# Minibinder mutations against a bacterial prohead serine protease domain-containing protein

Target, a bacterial prohead serine protease domain-containing protein: MNSAREPLTVYPFYPAELEVRRVGDWIRKLVGLFRFGVPATIADRGTTRKEIIEPGAFDFAIDSPTHEIHLLVGHDFDKPLASKLGGSLRFWRRRKRAFGVDDSEVLEFEADLPPPETRPEYINELARQVESGLVGGVSPGFRIPPPSVVQGAEVLKPEPGNPSVMVRHIRAAVLYELSIVTRPAYADTEVELRAMFGAQAEPPEDPAPSPIAKPRYWL

Starting binder: MSEKQKELEKRLEAALEEVVEYIKKEAESDSDSDSESESDLKEFQSAYNYIREQIRSGKNLEDAEEWVDIFIFAFKLFRRKKKEREDREDRE

Predicted complex (target, then binder):
Amino acid sequence: MNSAREPLTVYPFYPAELEVRRVGDWIRKLVGLFRFGVPATIADRGTTRKEIIEPGAFDFAIDSPTHEIHLLVGHDFDKPLASKLGGSLRFWRRRKRAFGVDDSEVLEFEADLPPPETRPEYINELARQVESGLVGGVSPGFRIPPPSVVQGAEVLKPEPGNPSVMVRHIRAAVLYELSIVTRPAYADTEVELRAMFGAQAEPPEDPAPSPIAKPRYWL
Amino acid sequence: MSEKQKELEKRLEAALEEVVEYIKKEAESDSDSDSESESDLKEFQSAYNYIREQIRSGKNLEDAEEWVDIFIFAFKLFRRKKKEREDREDRE
Repeated sequence: MNSAREPLTVYPFYPAELEVRRVGDWIRKLVGLFRFGVPATIADRGTTRKEIIEPGAFDFAIDSPTHEIHLLVGHDFDKPLASKLGGSLRFWRRRKRAFGVDDSEVLEFEADLPPPETRPEYINELARQVESGLVGGVSPGFRIPPPSVVQGAEVLKPEPGNPSVMVRHIRAAVLYELSIVTRPAYADTEVELRAMFGAQAEPPEDPAPSPIAKPRYWL
Repeated sequence: MSEKQKELEKRLEAALEEVVEYIKKEAESDSDSDSESESDLKEFQSAYNYIREQIRSGKNLEDAEEWVDIFIFAFKLFRRKKKEREDREDRE
């Protein structure tokens, strides 16, 4: 069946508590949080894979005074919302109640949106989507350093209570961007698992697309 | 070698010197951790060797610069974990 259908790329979705804040009539800030330690499900050619981003995994990128991090709309580098090195994006690592769970380890972020007189329209669109509840998640874009650079930056472990599922624990990663993404209503159960088994392109010896339907955020 | 390669190599060498000095000082504090100190030093030296080769290749200096920055950060984290352990032992 692989020649009849194109594979569909599925990106990880991490639920986020997102909020906008106004100054006068204009939405001027976007604030969110992202929980560490929560599995994200990735389908890969008939196997289920999970990924957990551990607390501290992004510390290098956040704490580096010379490493850029962008907040984006939908992984589009032509649609930036804020920049760490530009001074409009800030992070905090905290323990607090999140998603009804006390003492959660979270990454909080705050973005200063550009002034109304200079902002592109996509920023107004994104801010209204957040305010109206049309988007509810983030998708980090990161790269795992080579094992020679950081030993144990990622580790595979079987999931407790479900040993047929291998969980990729990310302990150290270079974060390049966070994207605001829609919350799929039934993505895990209805769409992305089936779509990931779609047909591949038919080059005879041409390498297939990246072996894992490679979400940009892995490397 | 380009000026950027020379800068990165200088930063990496200084960082390794700090690692060696710190691990050597920790071993002199009469801990029974001589084999642990050797293992820690080997891990940092292995990372150093890999990163130095990346710098000298000139192939992708943006990546090499990230690896130098990560090496320095990893050492800061290493020191922080050592201090946290010492603080817990002092409180016991």

All structures and binding effects described here were predicted by computation, not measured.

## Asp69Asn/Phe73Met

This pair in binder helix 3 was computed to be unfavorable relative to the starting binder, the initial working design. Asp69 had rested against the target's Phe60, whereas Asn69 found no stable partner. Replacing the Phe73 ring with flexible methionine kept target Phe60 but exchanged target Asp59 for Asp63. The pose shifted, and binder Tyr50 left target Pro146.

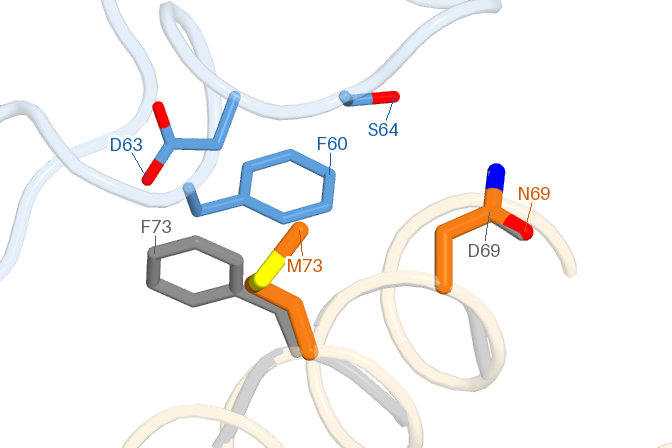
Phe73Met/Asp69Asn near target Phe60, Asp63 and Ser64, with the old binder laid onto the new pose (old side chains gray, new orange, target blue). These views use one predicted model apiece and draw its polar contacts as dashes; the text follows the consensus of the predictions, so the two can differ.

## Glu43Lys/Asp63Leu

The computed effect was strongly unfavorable. In helix 2, Lys43 lay against target Gln151 as glutamate had. In helix 3, Leu63 still touched target Arg143 but could not reproduce the aspartate's salt bridge. Removing acidic groups near that arginine plausibly cost something, although neither mutation was tested alone.

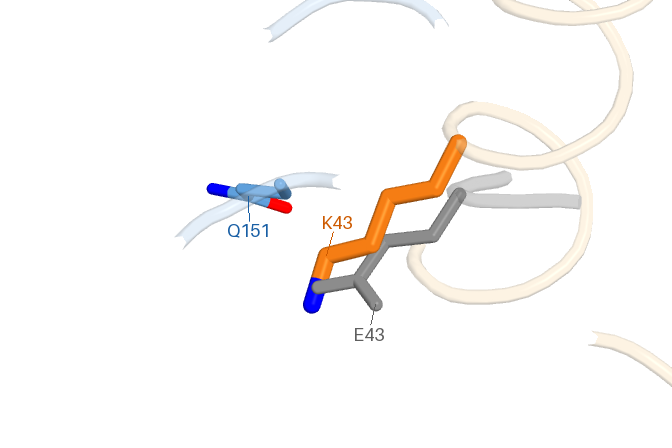
Glu43Lys beside target Gln151.

## Ala47Leu/Phe73Leu

These leucines were computed to be highly unfavorable, and the binder could no longer be placed reliably. Ala47, in helix 2, had only grazed target Ser148 and Val149, while Phe73 had covered target Asp59 and Phe60. There were no trustworthy new contacts to explain the loss.

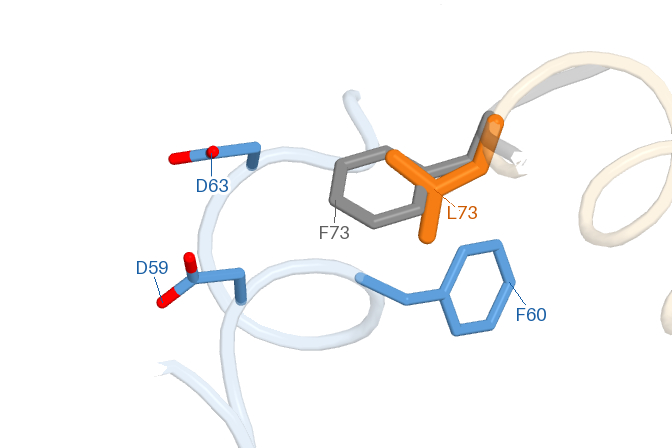
Phe73Leu near target Asp59, Phe60 and Asp63, with the variant laid onto the earlier design's pose.

## Glu43Asp/Ala47Asp

Two aspartates in helix 2 had a large unfavorable computed effect. Asp43 moved from target Gln151 to Arg216 and Tyr217, and Asp47 formed a salt bridge with that arginine and a hydrogen bond to that tyrosine. However, the pose shifted and binder Ile51 lost target Val149. The new polar pairs may have drawn the binder into a poorer fit.

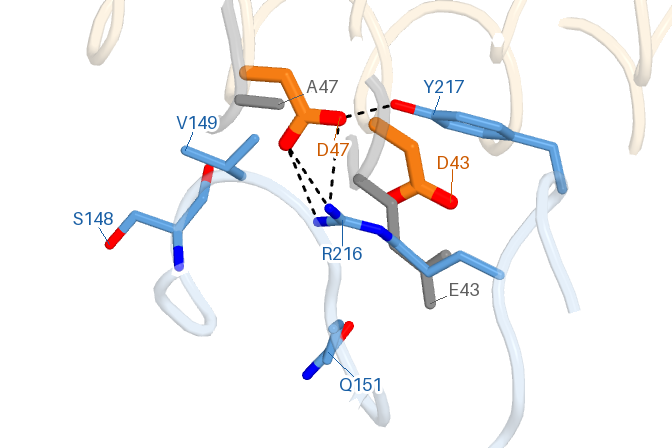
Ala47Asp/Glu43Asp among target Ser148, Val149, Gln151, Arg216 and Tyr217.

## Glu43Gln/Trp67Tyr

This variant was computed to be favorable and became the working design. Gln43 only brushed target Gln151. In helix 3, Tyr67 kept the tryptophan's contacts with target Pro146 and Val149 but gave up Arg143 and Pro145, while binder Glu66 gained target Val174. The smaller ring may have let the helix settle better, though the benefit belonged to the pair.

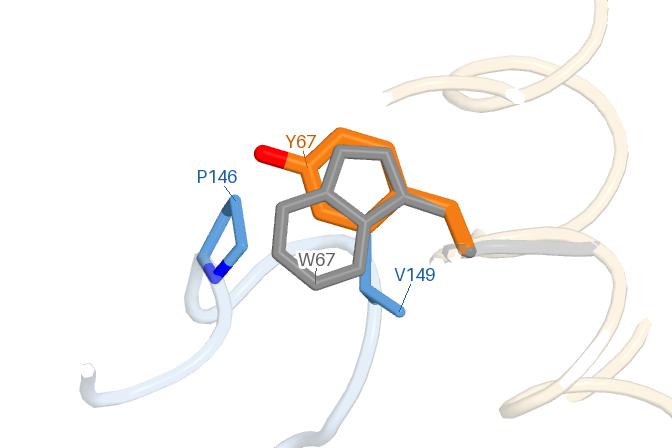
Trp67Tyr beside target Pro146 and Val149, with the old binder laid onto the new pose.

## Phe73Leu/Phe78Tyr

Computation found this combination markedly unfavorable. Leu73 retained target Phe60 but lost Asp59, the pose shifted, and binder Tyr50 slipped off target Pro146. Position 78, further along helix 3, had no lasting target contact with either ring, so the missing aromatic face at 73 was the likelier cause.

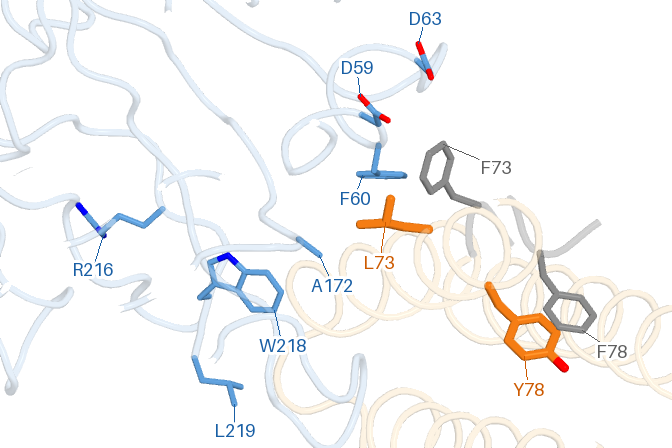
Phe73Leu/Phe78Tyr with target Asp59, Phe60, Asp63, Arg216 and Trp218.

## Tyr67Phe/Phe73Tyr

Exchanging these aromatics was computed to be neutral, and the working design stayed. Phe67 still met target Pro146 and Val149, suggesting that the hydroxyl there was dispensable. Tyr73 kept target Asp59 and Phe60, reached Trp218 and hydrogen-bonded to the target's Asp63. Both rings seemed acceptable at either position.

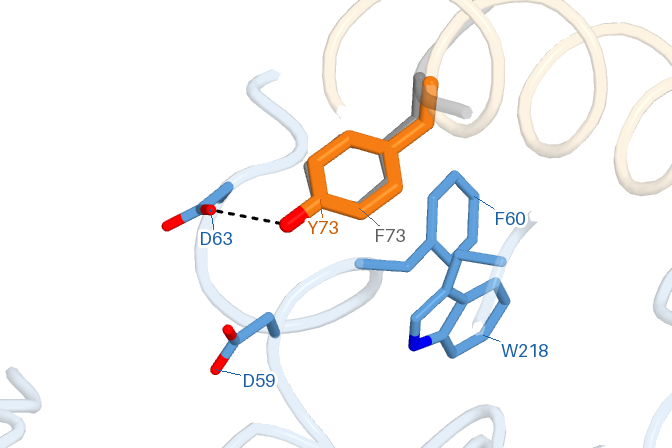
Phe73Tyr among target Asp59, Phe60, Asp63 and Trp218.

## Asn60Asp/Ile70Gln

The pair was computed to be very unfavorable. Binder Asn60, in the loop before helix 3, had skimmed target Ala4 and Arg5, and aspartate held neither. Gln70 stayed against target Phe60 and Val149 in a shifted pose. Its amide probably suited these nonpolar neighbors poorly, since burying a polar group costs hydrogen bonds to water.

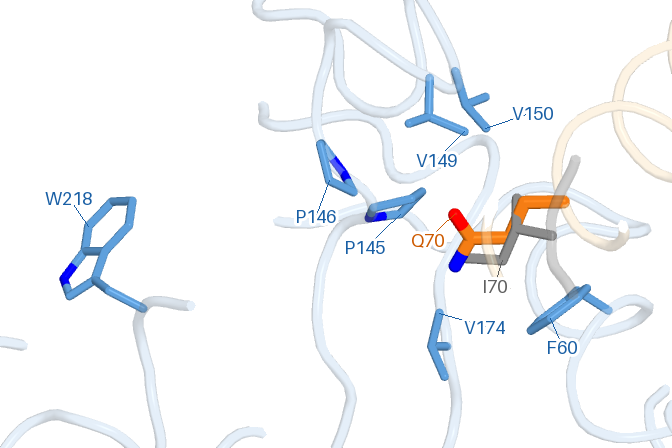
Ile70Gln among target Phe60, Pro145, Pro146, Val149, Val174 and Trp218.

## Ile70Phe/Phe73Ile

Swapping these helix 3 residues was strongly unfavorable by computation. The binder adopted a different pose, in which Phe70 left target Phe60 for Pro145, Pro146, Val150 and Trp218 while keeping Val149. Ile73 kept target Phe60 but traded Asp59 for Pro145 and Val150. Composition was unchanged, so the placement of the shapes apparently mattered.

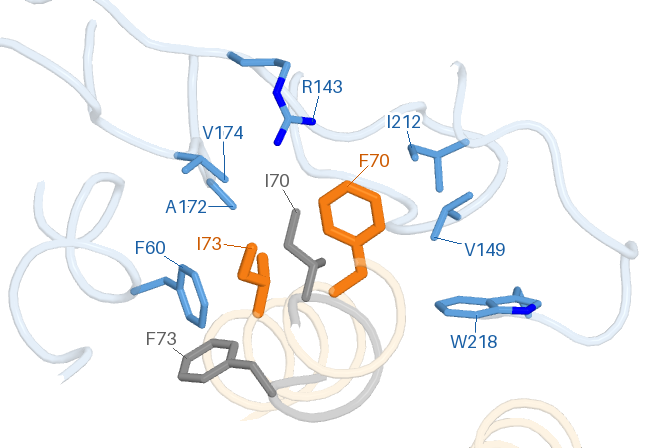
Ile70Phe/Phe73Ile with target Phe60, Arg143, Val149, Val174 and Trp218.

## Tyr50Gln/Asp63Tyr

A severely unfavorable effect was computed, with no dependable binding pose. In the working design, helix 2's Tyr50 lay on target Pro146, Ser148 and Val149, and binder Asp63 formed salt bridges with target Arg5 and Arg143. A packing ring and a complementary charge disappeared together, so their costs could not be separated.

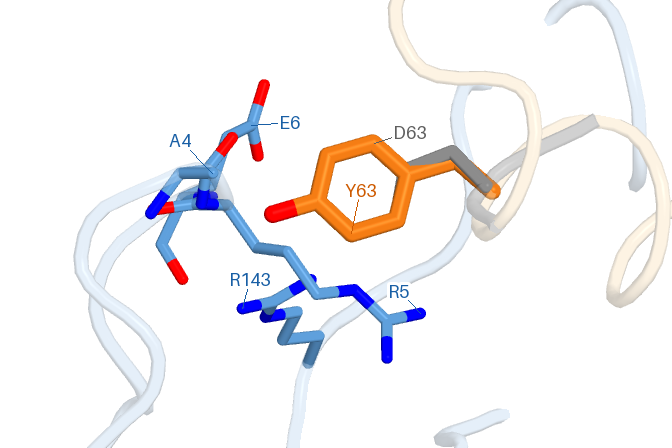
Asp63Tyr near target Ala4, Arg5, Glu6 and Arg143, with the variant laid onto the earlier design's pose.

## Ala47Glu/Glu62Asp

These mutations made little computed difference and were not kept. Glu47, like alanine, only skirted target Ser148 and Val149. Shortening Glu62 in helix 3 removed its salt bridge with target Arg5, while binder Tyr50 lost target Pro146 and binder Ile51 lost target Val149. The contacts did not explain why these losses were tolerated.

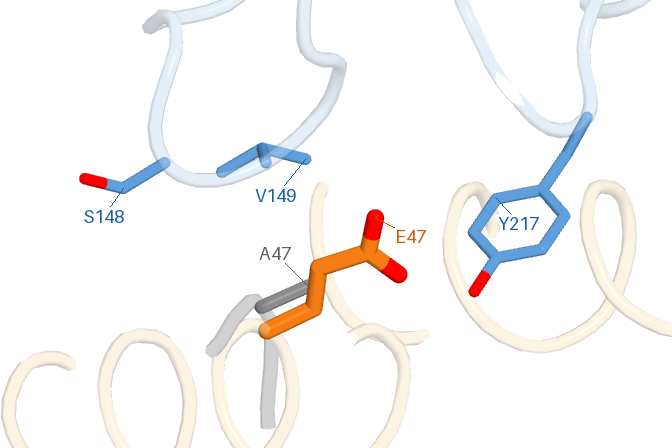
Ala47Glu near target Ser148, Val149 and Tyr217.

## Ala47Ile/Ala74Gln

Computed to be favorable, this variant became the new working design. Ile47 remained at the fringe of target Ser148 and Val149. In helix 3, where Ala74 had lacked a partner, glutamine reached far enough to hydrogen-bond to the backbone of target Val149. That bond was a plausible, though unisolated, source of the gain. The improvement came despite binder Ile51 losing target Val149 and binder Asp63 losing its salt bridge to target Arg143.

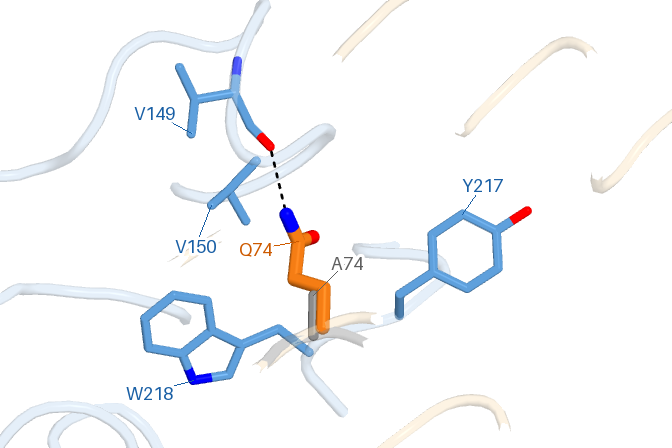
Ala74Gln beside target Val149, Val150, Tyr217 and Trp218.

## Asn60Trp/Asp69Trp

The two tryptophans were computed to be deeply unfavorable. Binder Trp60 lost asparagine's contact with target Arg5, while Trp69 spread beyond the target's Phe60 onto Asp63, Ser64 and Pro65. The pose shifted, and binder Glu62 and Asp63 both lost their salt bridges to target Arg5, although the latter regained Arg143. The added bulk may have displaced the helix.

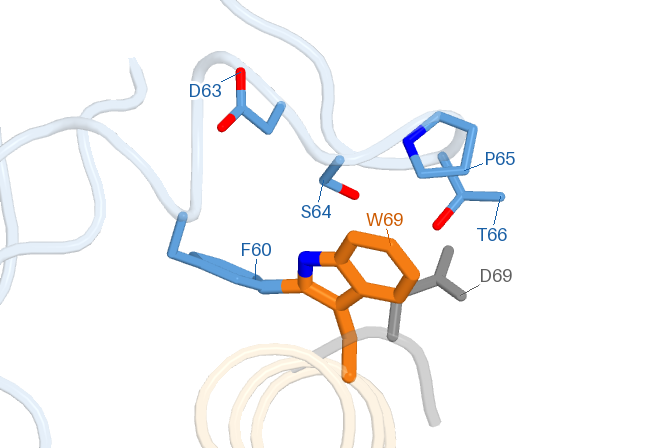
Asp69Trp beside target Phe60, Asp63, Ser64, Pro65 and Thr66.

## Asp40Met/Lys59Tyr

The computed outcome was essentially unchanged, and neither mutation was retained. Position 40 in helix 2 and position 59 in the following loop made no persistent target contact before or after, which probably explained their tolerance.

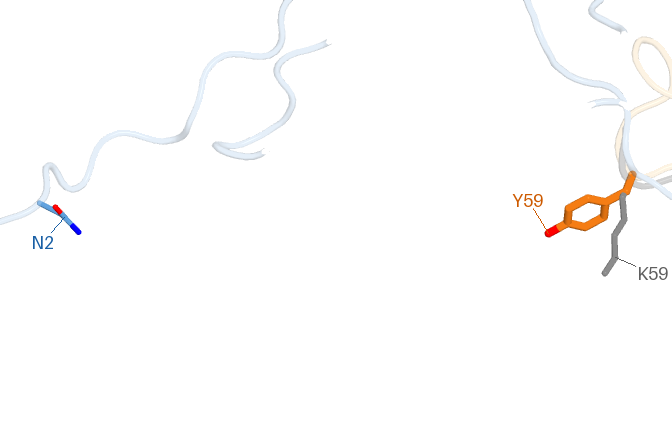
Lys59Tyr with target Asn2.

## Glu62Asp/Lys81Tyr

This pair was computed to be roughly neutral and was set aside. Asp62 again lost target Arg5, as did binder Asp63 and Glu66. Late in helix 3, Tyr81 replaced lysine's hydrogen bond to the target Leu219 backbone with packing along Ile212 to Pro215. In the shifted pose, binder Gln43 and Phe44 met target Trp218 and binder Asp63 recovered target Arg143, perhaps offsetting the losses.

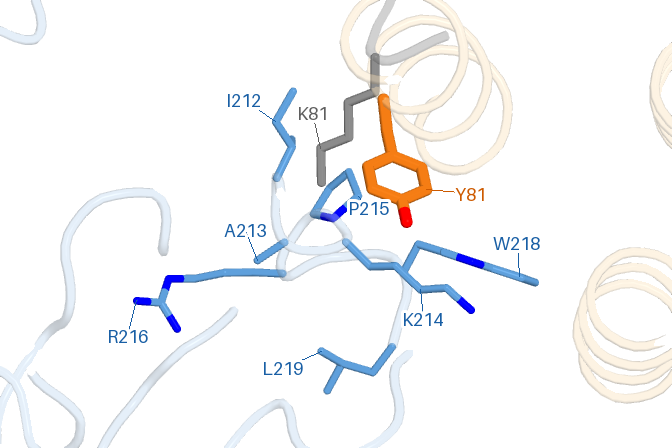
Lys81Tyr along target Ile212 to Arg216, with Trp218 and Leu219.

## Ile47Val/Lys81Leu

No appreciable effect was computed, so the working design stood. Val47 settled against target Val149. Leu81 gave up the backbone hydrogen bond and only lightly met target Ile212 and Leu219, while binder Leu77 gained target Leu219 and binder Glu62 lost target Arg5. Neither the lysine's bond nor the Glu62 salt bridge appeared essential.

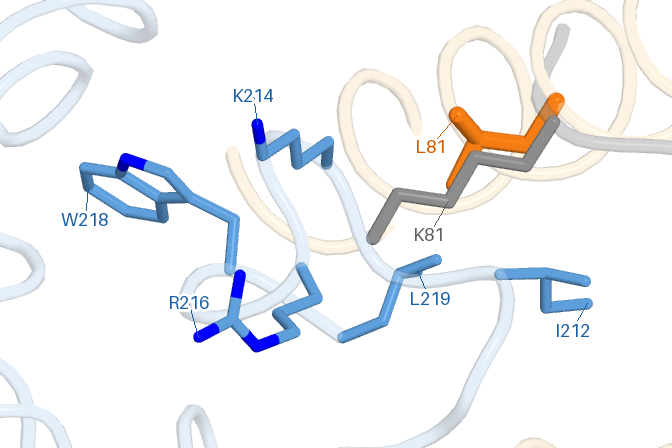
Lys81Leu near target Ile212, Lys214, Arg216, Trp218 and Leu219.

## Tyr50Gln/Glu66Ala

These mutations were computed to be heavily unfavorable. Gln50 hydrogen-bonded to target Ser148 but lost the ring's packing on Pro146 and Val149. Ala66, in helix 3, kept target Val174 but lacked glutamate's salt bridge to Arg5 and hydrogen bond to Tyr176. The pose shifted, and binder Glu62 and Asp63 also released target Arg5. Either mutation could have driven the loss.

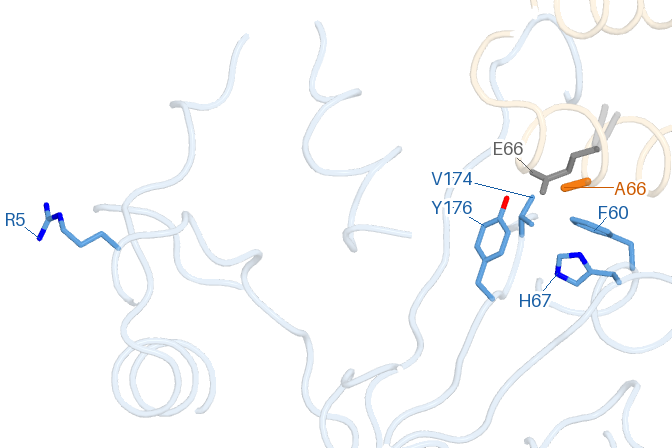
Glu66Ala among target Arg5, Phe60, His67, Val174 and Tyr176.

## What the target wants from a binder

The best design carried Glu43Gln/Ala47Ile/Trp67Tyr/Ala74Gln. It had a confidently modelled interface and was computed to be far more favorable than the start.

Final binder: MSEKQKELEKRLEAALEEVVEYIKKEAESDSDSDSESESDLKQFQSIYNYIREQIRSGKNLEDAEEYVDIFIFQFKLFRRKKKEREDREDRE

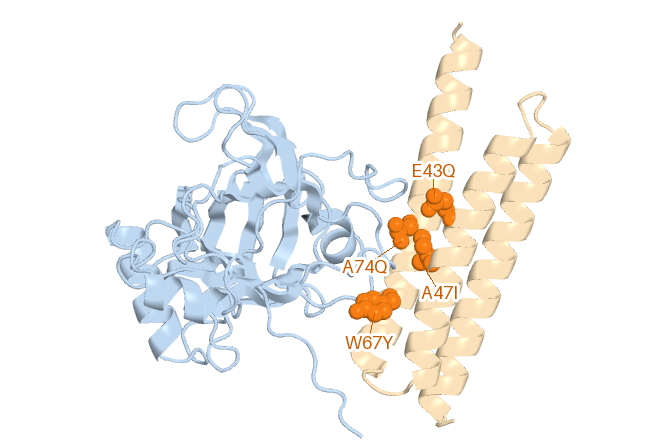
The whole final complex, with the target pale blue, the binder pale orange and side chains that differ from the start as orange spheres.

Because mutations came in pairs, preferences at single positions remained inferences. The predictions favored a nonpolar core on binder helix 3: phenylalanine or tyrosine at 73 over target Asp59 and Phe60, isoleucine at 70 against target Phe60 and Val149, and tyrosine or phenylalanine at 67 against target Pro146 and Val149. Binder Tyr50 covered that same target loop from helix 2.

Around this core, the predictions favored binder Asp63 and Glu66 facing target Arg5, with Glu66 also bonding to target Tyr176, and binder Gln74 reaching the target Val149 backbone. Binder Asn60 and Asp69 were best left in place, whereas positions 40, 59, 62 and 81 tolerated the changes tried. Position 47 accepted isoleucine, valine or glutamate, although variants with leucine or aspartate there fared badly.

The predictions disfavored variants that removed the ring at binder position 50 or 73, put a polar or aromatic side chain at 70, or took the acid from 63 or 66. Additional contacts gave no computed benefit when they came with a displaced pose.